Target, the regulatory protein BlaI from Roseburia: MKNIELSACEEMIMTIIWNNEAELDLAAVMTQTNERYHTAWKPQTVSTFLARAKKKGFLASYQKGRYSYYQPLVSKEEYRKMKLLALLTQFYDNDREAMKKDIMA

Starting antibody Fv (chains H: and L:, each numbered sequentially; target residues carry no prefix): VH: QVQLQQSGPELVKPGASVKISCKASGYPFLLFSISWVKQRPGEGPEWIGRISPLDDKISSTGKFKDKATLTADKSSNTAYIHLSSLTSEDSAVYFCARVTHKYIFFYWGQGTTLTVSS VL: DIQMTQSPASLSASVGEAVTITCRLSENVGDSLAWYQQKQGKSPQLLVYRADALLEGVPSRFSGSGSGTQFSLKINSLQPEDFGTYYCQHSNSSTATFGGGTKLEIK

Predicted structure:
């Protein structure tokens, strides 16, 4: 089965969006991503990653007045579950105890 | 490039059953619930139910509880609605739609026309 | 059961006019209301969600407003492509309900 995945950079911006209760525009996403991950991304770079996440169906843009904001289309919890199930299936042969042992080590 | 591709039109006799498919692509199928909506000619959409492929959890209206069975096949990224004991009242266009965690219908299939005729 | 009353049921208007469509609900739903456009023979398409969030790509002549039990969709300066049927919709974890629709026709 083929799954569409977020890239590492796309996951970084999605993490910023998921961890905020407030509505975030491009500038806020950029500022907070650079601060959290110690990057120096420019607006064009952040816009590209946001566009890729939108194309993959993880994110939507919406407008209020003249400003655009971002809405995740999947919760962080749902995304985490999918990632965990993928690891369990691919690398642990569905052995939950083996995966739990690695986490607790 | 999210796409929901539904199976083609169905012409069936009263009393029969039919299974309509909704093949999802361009997004991770497990993360998003699929809703099914019925729309008869000249009428508004009517929600049938929703299935979560992640855990196979189903929510539906009581009206369709004994009429419609929702399933999801994770290996083929396909959702199904099975309609039984068909009558002329079941003649409609049936849509699937991808639903967010806030239950908003962002992406819709093209619709499948079901005609129940003797 | 949440009852949704969409008004008017039909509306005739000319290109360039402004129109407003309303949706009233029997219960307070906060901002949990969406608006869809449906062209004849096509599936519904999302325009507005969370009462006033305009989906990217939808023209700015569309705007949503309201909260609680009463919501409106306004279309300023109608264009030929805006004629069709409009539906309001509310959903939560257990149910989804659509309004009865407003058919917007060329005068």
């Amino acid at each position: 089965m083929k799954n569409i995945e977020l890239s590492a950079c796309e996951e970084m911006i999605m993490t910023i969006i998921w961890n905020n209760e407030a509505e975030l525009d491009l500038a806020a996403v950029m500022t907070q991503t650079n601060e959290r991950y110690h990057t120096a991304w420019k607006p064009q770079t952040v816009s590209t990653f946001l566009a890729r996440a939108k194309k993959k169906g993880f994110l939507a843009s919406y407008q209020k007045g003249r400003y655009s904001y971002y809405q995740p289309l999947v919760s962080k919890e749902e995304y985490r579950k999918m990632k965990l199930l993928a690891l369990l299936t691919q690398f642990y042969d569905n052995d939950r105890e083996a995966m739990k042992k690695d986490i607790m080590a | 490039q999210v796409q929901l591709q539904q199976s083609g039109p169905e012409l069936v006799k009263p009393g029969a059953s039919v299974k309509i498919s909704c093949k999802a692509s361009g997004y991770p199928f497990l993360l998003f619930s699929i809703s099914w909506v019925k729309q008869r000619p000249g009428e508004g959409p009517e929600w049938i139910g929703r299935i979560s492929p992640l855990d196979d959890k189903i929510s539906s209206t009581g009206k369709f509880k004994d009429k419609a069975t929702l399933t999801a096949d994770k290996s083929s990224n396909t959702a199904y609605i099975h309609l039984s004991s068909l009558t002329s009242e079941d003649s409609a266009v049936y849509f699937c739609a991808r639903v967010t965690h806030k239950y908003i219908f962002f992406y819709w299939g093209q619709g499948t026309t079901l005609t129940v005729s003797s | 059961d949440i009852q949704m009353t969409q008004s008017p049921a039909s509306l005739s208007a000319s290109v360039g006019e402004a129109v407003t469509i309303t949706c009233r609900l029997s219960e307070n739903v906060g901002d949990s209301l969406a608006w869809y456009q449906q062209k004849q023979g096509k599936s519904p398409q999302l325009l507005v969600y969370r009462a006033d969030a305009l989906l990217e790509g939808v023209p700015s002549r569309f705007s949503g407003s309201g909260s609680g039990t009463q919501f409106s969709l306004k279309i300023n300066s109608l264009q030929p492509e805006d004629f069709g049927t409009y539906y309001c919709q509310h959903s939560n974890s257990s149910t989804a309900t659509f309004g009865g629709g407003t058919k917007l026709e060329i005068k």

All structures and effects of edits were predicted by computation, not measured.

## Design 1: L:Asp52 to Trp

Due to the edit L:Asp52 to Trp, the predicted interaction was undermined. In CDR-L2, the aspartate had formed a salt bridge with the target's Lys64, which a bulky, neutral indole cannot make. That loss was a plausible cause, although the variant could not be placed reliably on the target. The starting sequence remained the working design.

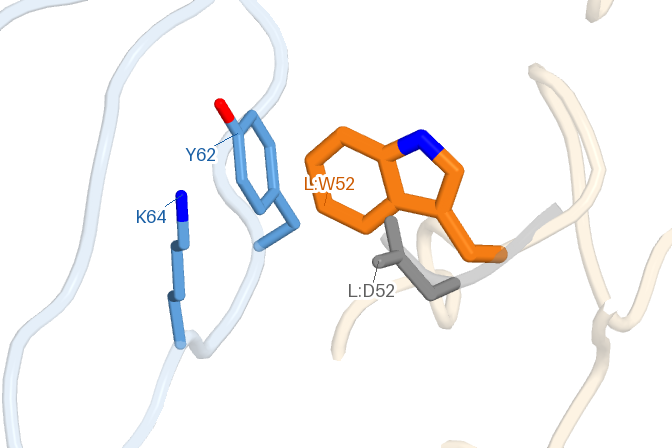
L:Asp52 to Trp beside Tyr62 and Lys64, with the old side chain gray, the new one orange and target residues blue. The close-ups each come from a single predicted structure, whose polar contacts are dashed; the description keeps to bonds found in a majority of the models.

## Design 2: H:Leu54 to Ile

When the binder carried H:Leu54 to Ile, its predicted affinity fell. This CDR-H2 leucine had rested against the target's helical residues Lys81 and Leu85. No dependable binding mode emerged for isoleucine, whose branch nearer the backbone may have fitted that surface poorly. Leucine was retained.

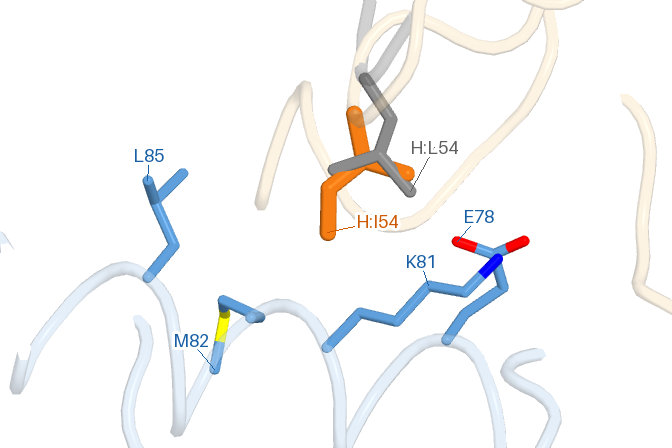
H:Leu54 to Ile, with Glu78, Lys81, Met82 and Leu85.

## Design 3: H:Leu31 to Trp

For the H:Leu31 to Trp variant, modelled binding deteriorated. The CDR-H1 leucine had nestled in a largely hydrophobic patch formed by Phe58, Val74, Glu78, Tyr79 and Met82. Tryptophan was perhaps too large for it, but the complex was too uncertain to show this. The edit was dropped.

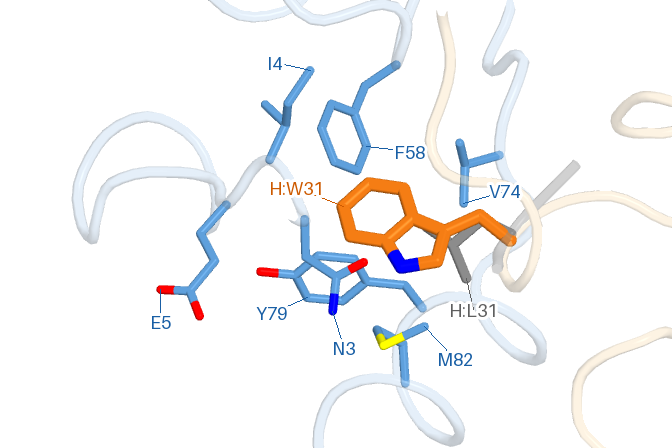
H:Leu31 to Trp, with target residues including Phe58, Val74, Tyr79 and Met82.

## Design 4: H:Leu54 to Phe

With H:Leu54 to Phe installed, the antibody was predicted to be an inferior binder. Its position on the target was unresolved. A rigid ring may have been unable to reproduce leucine's aliphatic contacts with Lys81 and Leu85, and the working design stayed unchanged.

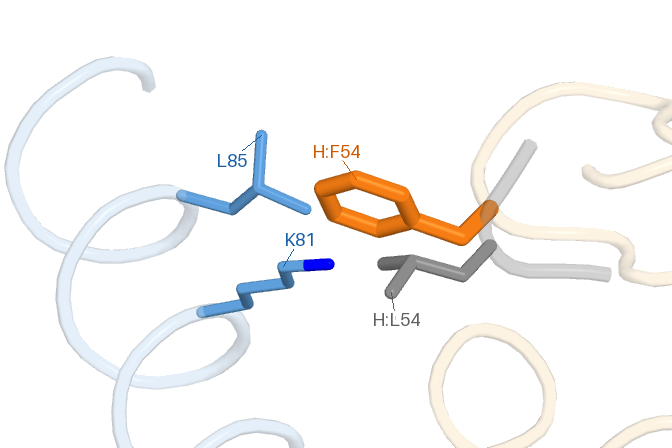
H:Leu54 to Phe, with Lys81 and Leu85.

## Design 5: H:Phe32 to Tyr and H:Phe106 to Ile

The mutant combining H:Phe32 to Tyr and H:Phe106 to Ile showed diminished predicted binding. Both rings had touched Leu73, with H:Phe32 (CDR-H1) also reaching Val74 and H:Phe106 (CDR-H3) reaching Ala60. No trustworthy complex resulted, and the effects of the added hydroxyl and the removed ring could not be separated. Neither edit was kept.

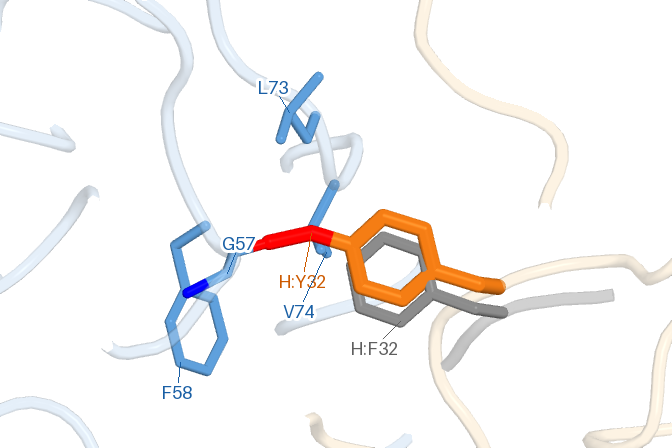
H:Phe32 to Tyr, with Gly57, Phe58, Leu73 and Val74.

## Design 6: H:Phe32 to Asn

Owing to H:Phe32 to Asn, the computed interaction was greatly reinforced. The ring's nonpolar contacts with Leu73 and Val74 gave way to a hydrogen bond with the Leu73 backbone. H:Pro28 also gained contact with Gly57, H:Arg98 with Leu73, and H:His101 with Pro72. The small amide probably satisfied an exposed backbone group while letting the neighboring loops settle closer. This became the working design.

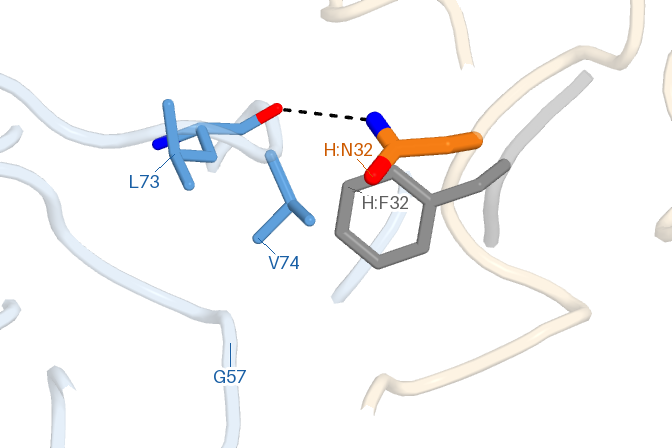
H:Phe32 to Asn, with Gly57, Leu73 and Val74.

## Design 7: L:Leu54 to Ile

When the binder carried L:Leu54 to Ile, its expected affinity held roughly steady. Both residues made the same backbone-to-backbone hydrogen bond from CDR-L2 to Gln63, which likely explained the tolerance. A contact between L:Arg50 and Tyr62 disappeared at little apparent cost. The edit was not adopted.

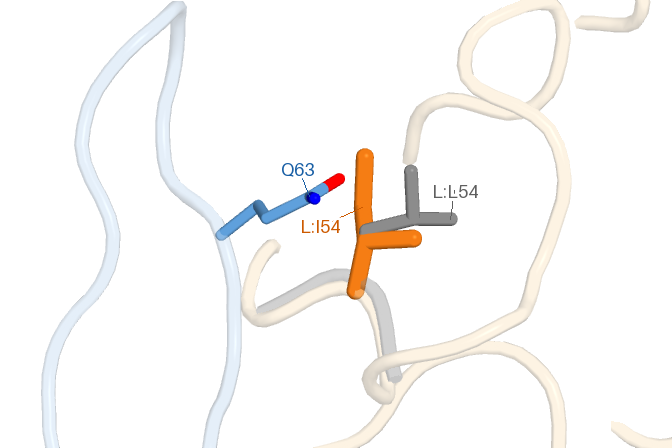
L:Leu54 to Ile, with Gln63.

## Design 8: H:Pro28 to Val and H:Leu54 to Met

For the variant with H:Pro28 to Val and H:Leu54 to Met, predicted binding improved. In CDR-H1, proline had lain against Gly57 and Phe58, whereas valine met Ile4. Methionine kept leucine's contacts with Lys81, Met82 and Leu85, but not with Glu78. Its flexible, unbranched chain may have suited the helix better than isoleucine or phenylalanine had.

Elsewhere, H:Asn32 gained a hydrogen bond to Glu78, while H:Arg98 lost its packing against Leu73 and H:His101 against Pro72 and Leu73. Neither edit could be credited alone, and both entered the working design.

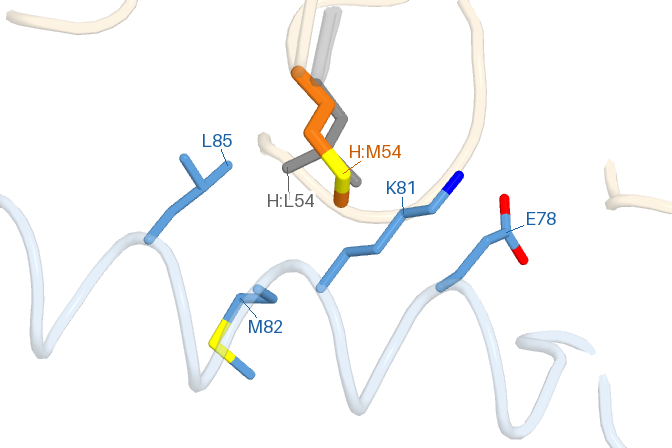
H:Leu54 to Met, with Glu78, Lys81, Met82 and Leu85.

## Design 9: H:Tyr27 to Phe

With H:Tyr27 to Phe in place, the antibody was modelled as a poorer binder. Either ring at this CDR-H1 position only grazed Ile4 and Lys56, so the contacts did not explain the cost of removing the hydroxyl. Tyrosine stayed.

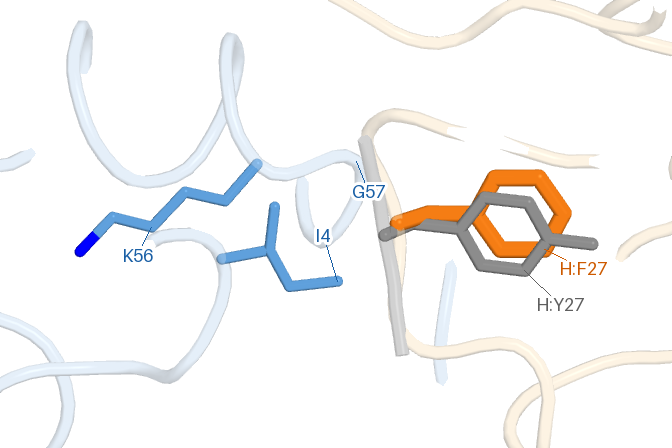
H:Tyr27 to Phe, with Ile4, Lys56 and Gly57.

## Design 10: H:Leu31 to Phe

In the H:Leu31 to Phe mutant, computed binding was diminished. Phenylalanine touched the same target residues as leucine, but H:Met54 lost contact with Met82, and L:Arg50 came near the similarly charged Lys64. As with tryptophan, an aromatic ring may have crowded the patch. The edit was discarded.

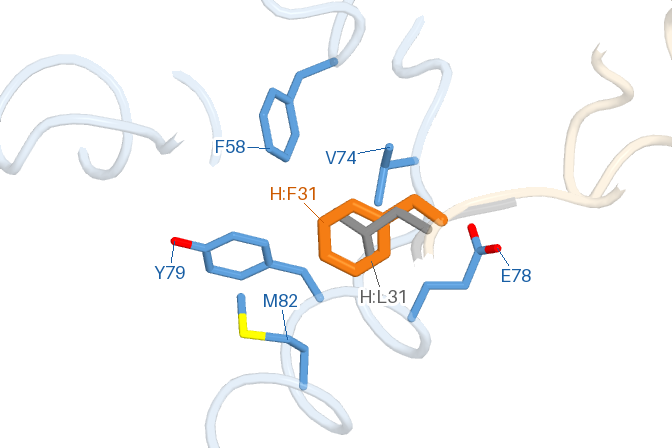
H:Leu31 to Phe, with Phe58, Val74, Glu78, Tyr79 and Met82.

## Design 11: H:Leu31 to Met

Due to H:Leu31 to Met, the predicted interaction was severely undermined. Methionine preserved leucine's contacts except that with Glu78. Although H:Val28 gained contact with Phe58, hydrogen bonds from H:Asn32 to Glu78 and from L:Tyr49 to Gln71 were lost. Together with the aromatic variants, this suggested that the patch favored leucine's shape over hydrophobicity alone. Leucine was kept.

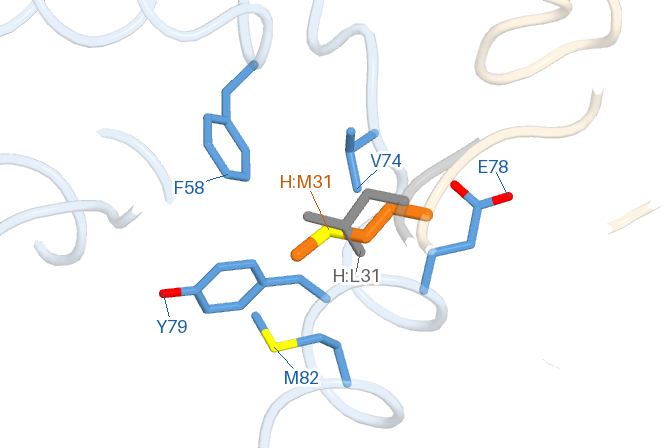
H:Leu31 to Met, with Phe58, Val74, Glu78, Tyr79 and Met82.

## Design 12: L:Arg50 to Ile and L:Glu56 to Gln

When CDR-L2 carried L:Arg50 to Ile and L:Glu56 to Gln, predicted affinity fell sharply. Arginine had leaned on Tyr62 and hydrogen-bonded to it and to Gln71, whereas the short, nonpolar isoleucine merely brushed Glu23. Glutamine retained glutamate's bonds to Ser61 but replaced the Lys54 salt bridge with a hydrogen bond. Either loss could have contributed, and both edits were rejected.

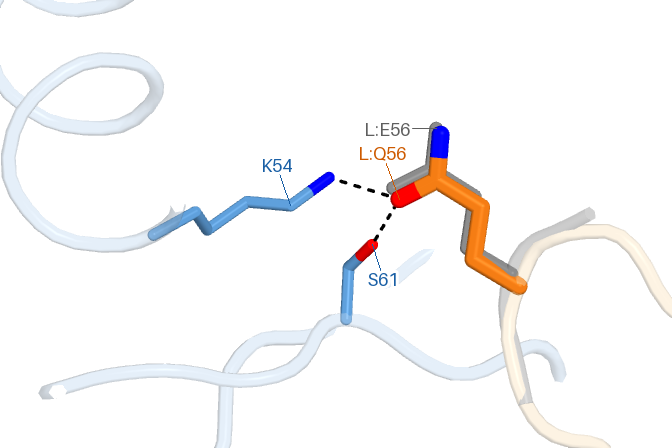
L:Glu56 to Gln, with Lys54 and Ser61.

## Design 13: H:Thr100 to Asp

For the H:Thr100 to Asp variant, modelled binding improved. Aspartate sat against Leu73 as threonine had, forming no salt bridge. Around it in CDR-H3, H:His101 gained a backbone-to-backbone hydrogen bond with Leu73, H:Tyr107 reached Leu73, and H:Arg98 settled against Gly57. The benefit may therefore have come from a better-seated loop, despite loss of the bond between H:Asn32 and Glu78. The edit joined the working design.

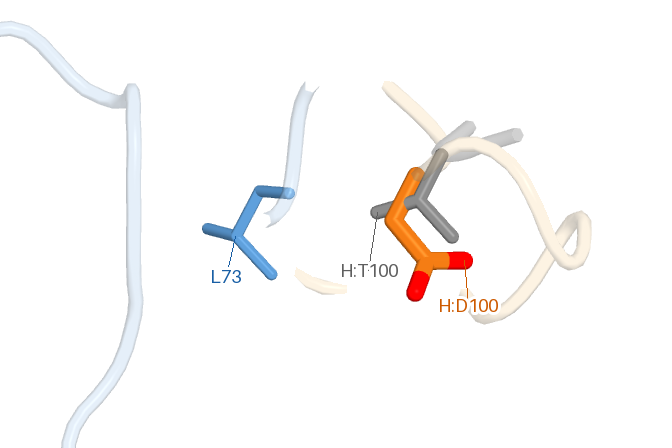
H:Thr100 to Asp, with Leu73.

## Design 14: H:His101 to Lys

With H:His101 to Lys installed, the antibody was predicted to be a roughly equivalent binder. Lysine lost the contact with Pro72 but kept that with Ser75 and the backbone bond to Leu73, suggesting that the main chain mattered more here than the ring. Histidine was retained.

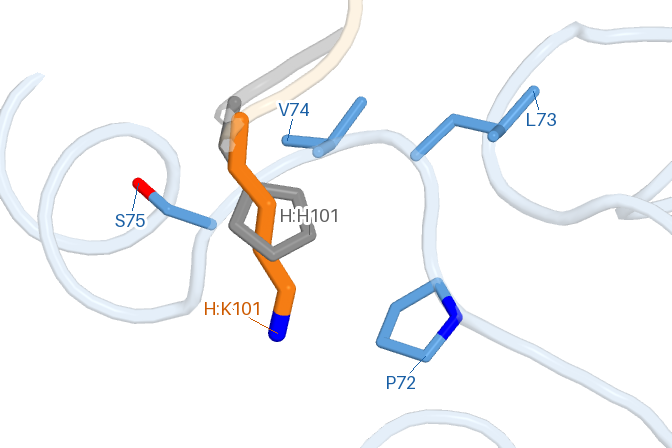
H:His101 to Lys, with Pro72, Leu73, Val74 and Ser75.

## Design 15: H:Tyr27 to Leu

The H:Tyr27 to Leu mutant showed greatly diminished predicted binding. Like tyrosine, leucine scarcely reached Ile4 and Lys56. However, H:Asn32 lost its hydrogen bond to Leu73, H:Arg98 its packing against Gly57, and H:Tyr107 its contact with Leu73. New contacts of H:Val28 with Phe58 and H:Met54 with Leu85 did not compensate. Since phenylalanine had also fared worse, tyrosine's ring and hydroxyl may both have supported the binding loops. The edit was dropped.

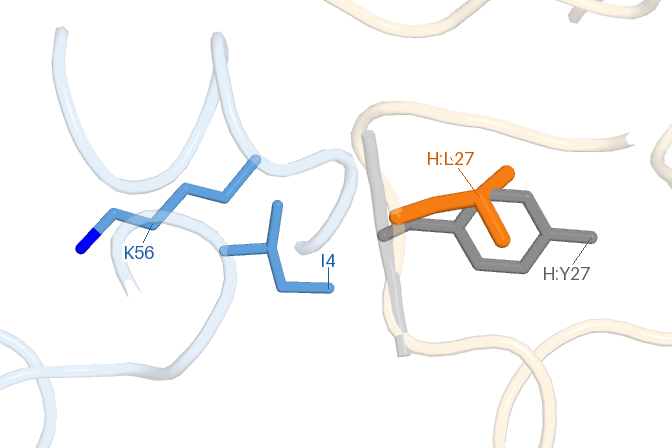
H:Tyr27 to Leu, with Ile4 and Lys56.

## Final design

The best design carried H:Pro28 to Val, H:Phe32 to Asn, H:Leu54 to Met and H:Thr100 to Asp. It was predicted to bind far better than the start, with a confidently modelled interface.

Final sequence: VH: QVQLQQSGPELVKPGASVKISCKASGYVFLLNSISWVKQRPGEGPEWIGRISPMDDKISSTGKFKDKATLTADKSSNTAYIHLSSLTSEDSAVYFCARVDHKYIFFYWGQGTTLTVSS VL: DIQMTQSPASLSASVGEAVTITCRLSENVGDSLAWYQQKQGKSPQLLVYRADALLEGVPSRFSGSGSGTQFSLKINSLQPEDFGTYYCQHSNSSTATFGGGTKLEIK

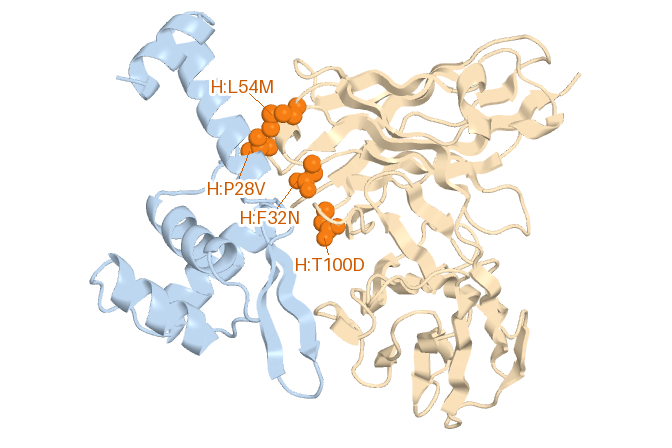
The final complex, with the target pale blue, the binder pale orange and side chains differing from the start as orange spheres.

## What the target wants from a binder

The predictions favored a heavy chain gathered around the target's Leu73 loop and the adjoining helix. Leucine suited the hydrophobic patch at H:31, and a small amide at H:32 bonded to the Leu73 backbone, as did the main chain at H:101. Aspartate was preferred to threonine at H:100, with H:Phe106 and H:Tyr107 against Leu73 and H:Arg98 bonded to Gly57. Valine at H:28 and flexible methionine at H:54 were supported only as a pair.

On the light chain, the predictions favored charged CDR-L2 side chains: L:Asp52 opposite Lys64 and, tested only together, L:Glu56 opposite Lys54 and L:Arg50 bonding to Tyr62 and Gln71.

They argued against removing those charges, against Trp, Phe or Met at H:31, against Ile or Phe at H:54, and against replacing H:Tyr27, however little it touched the target.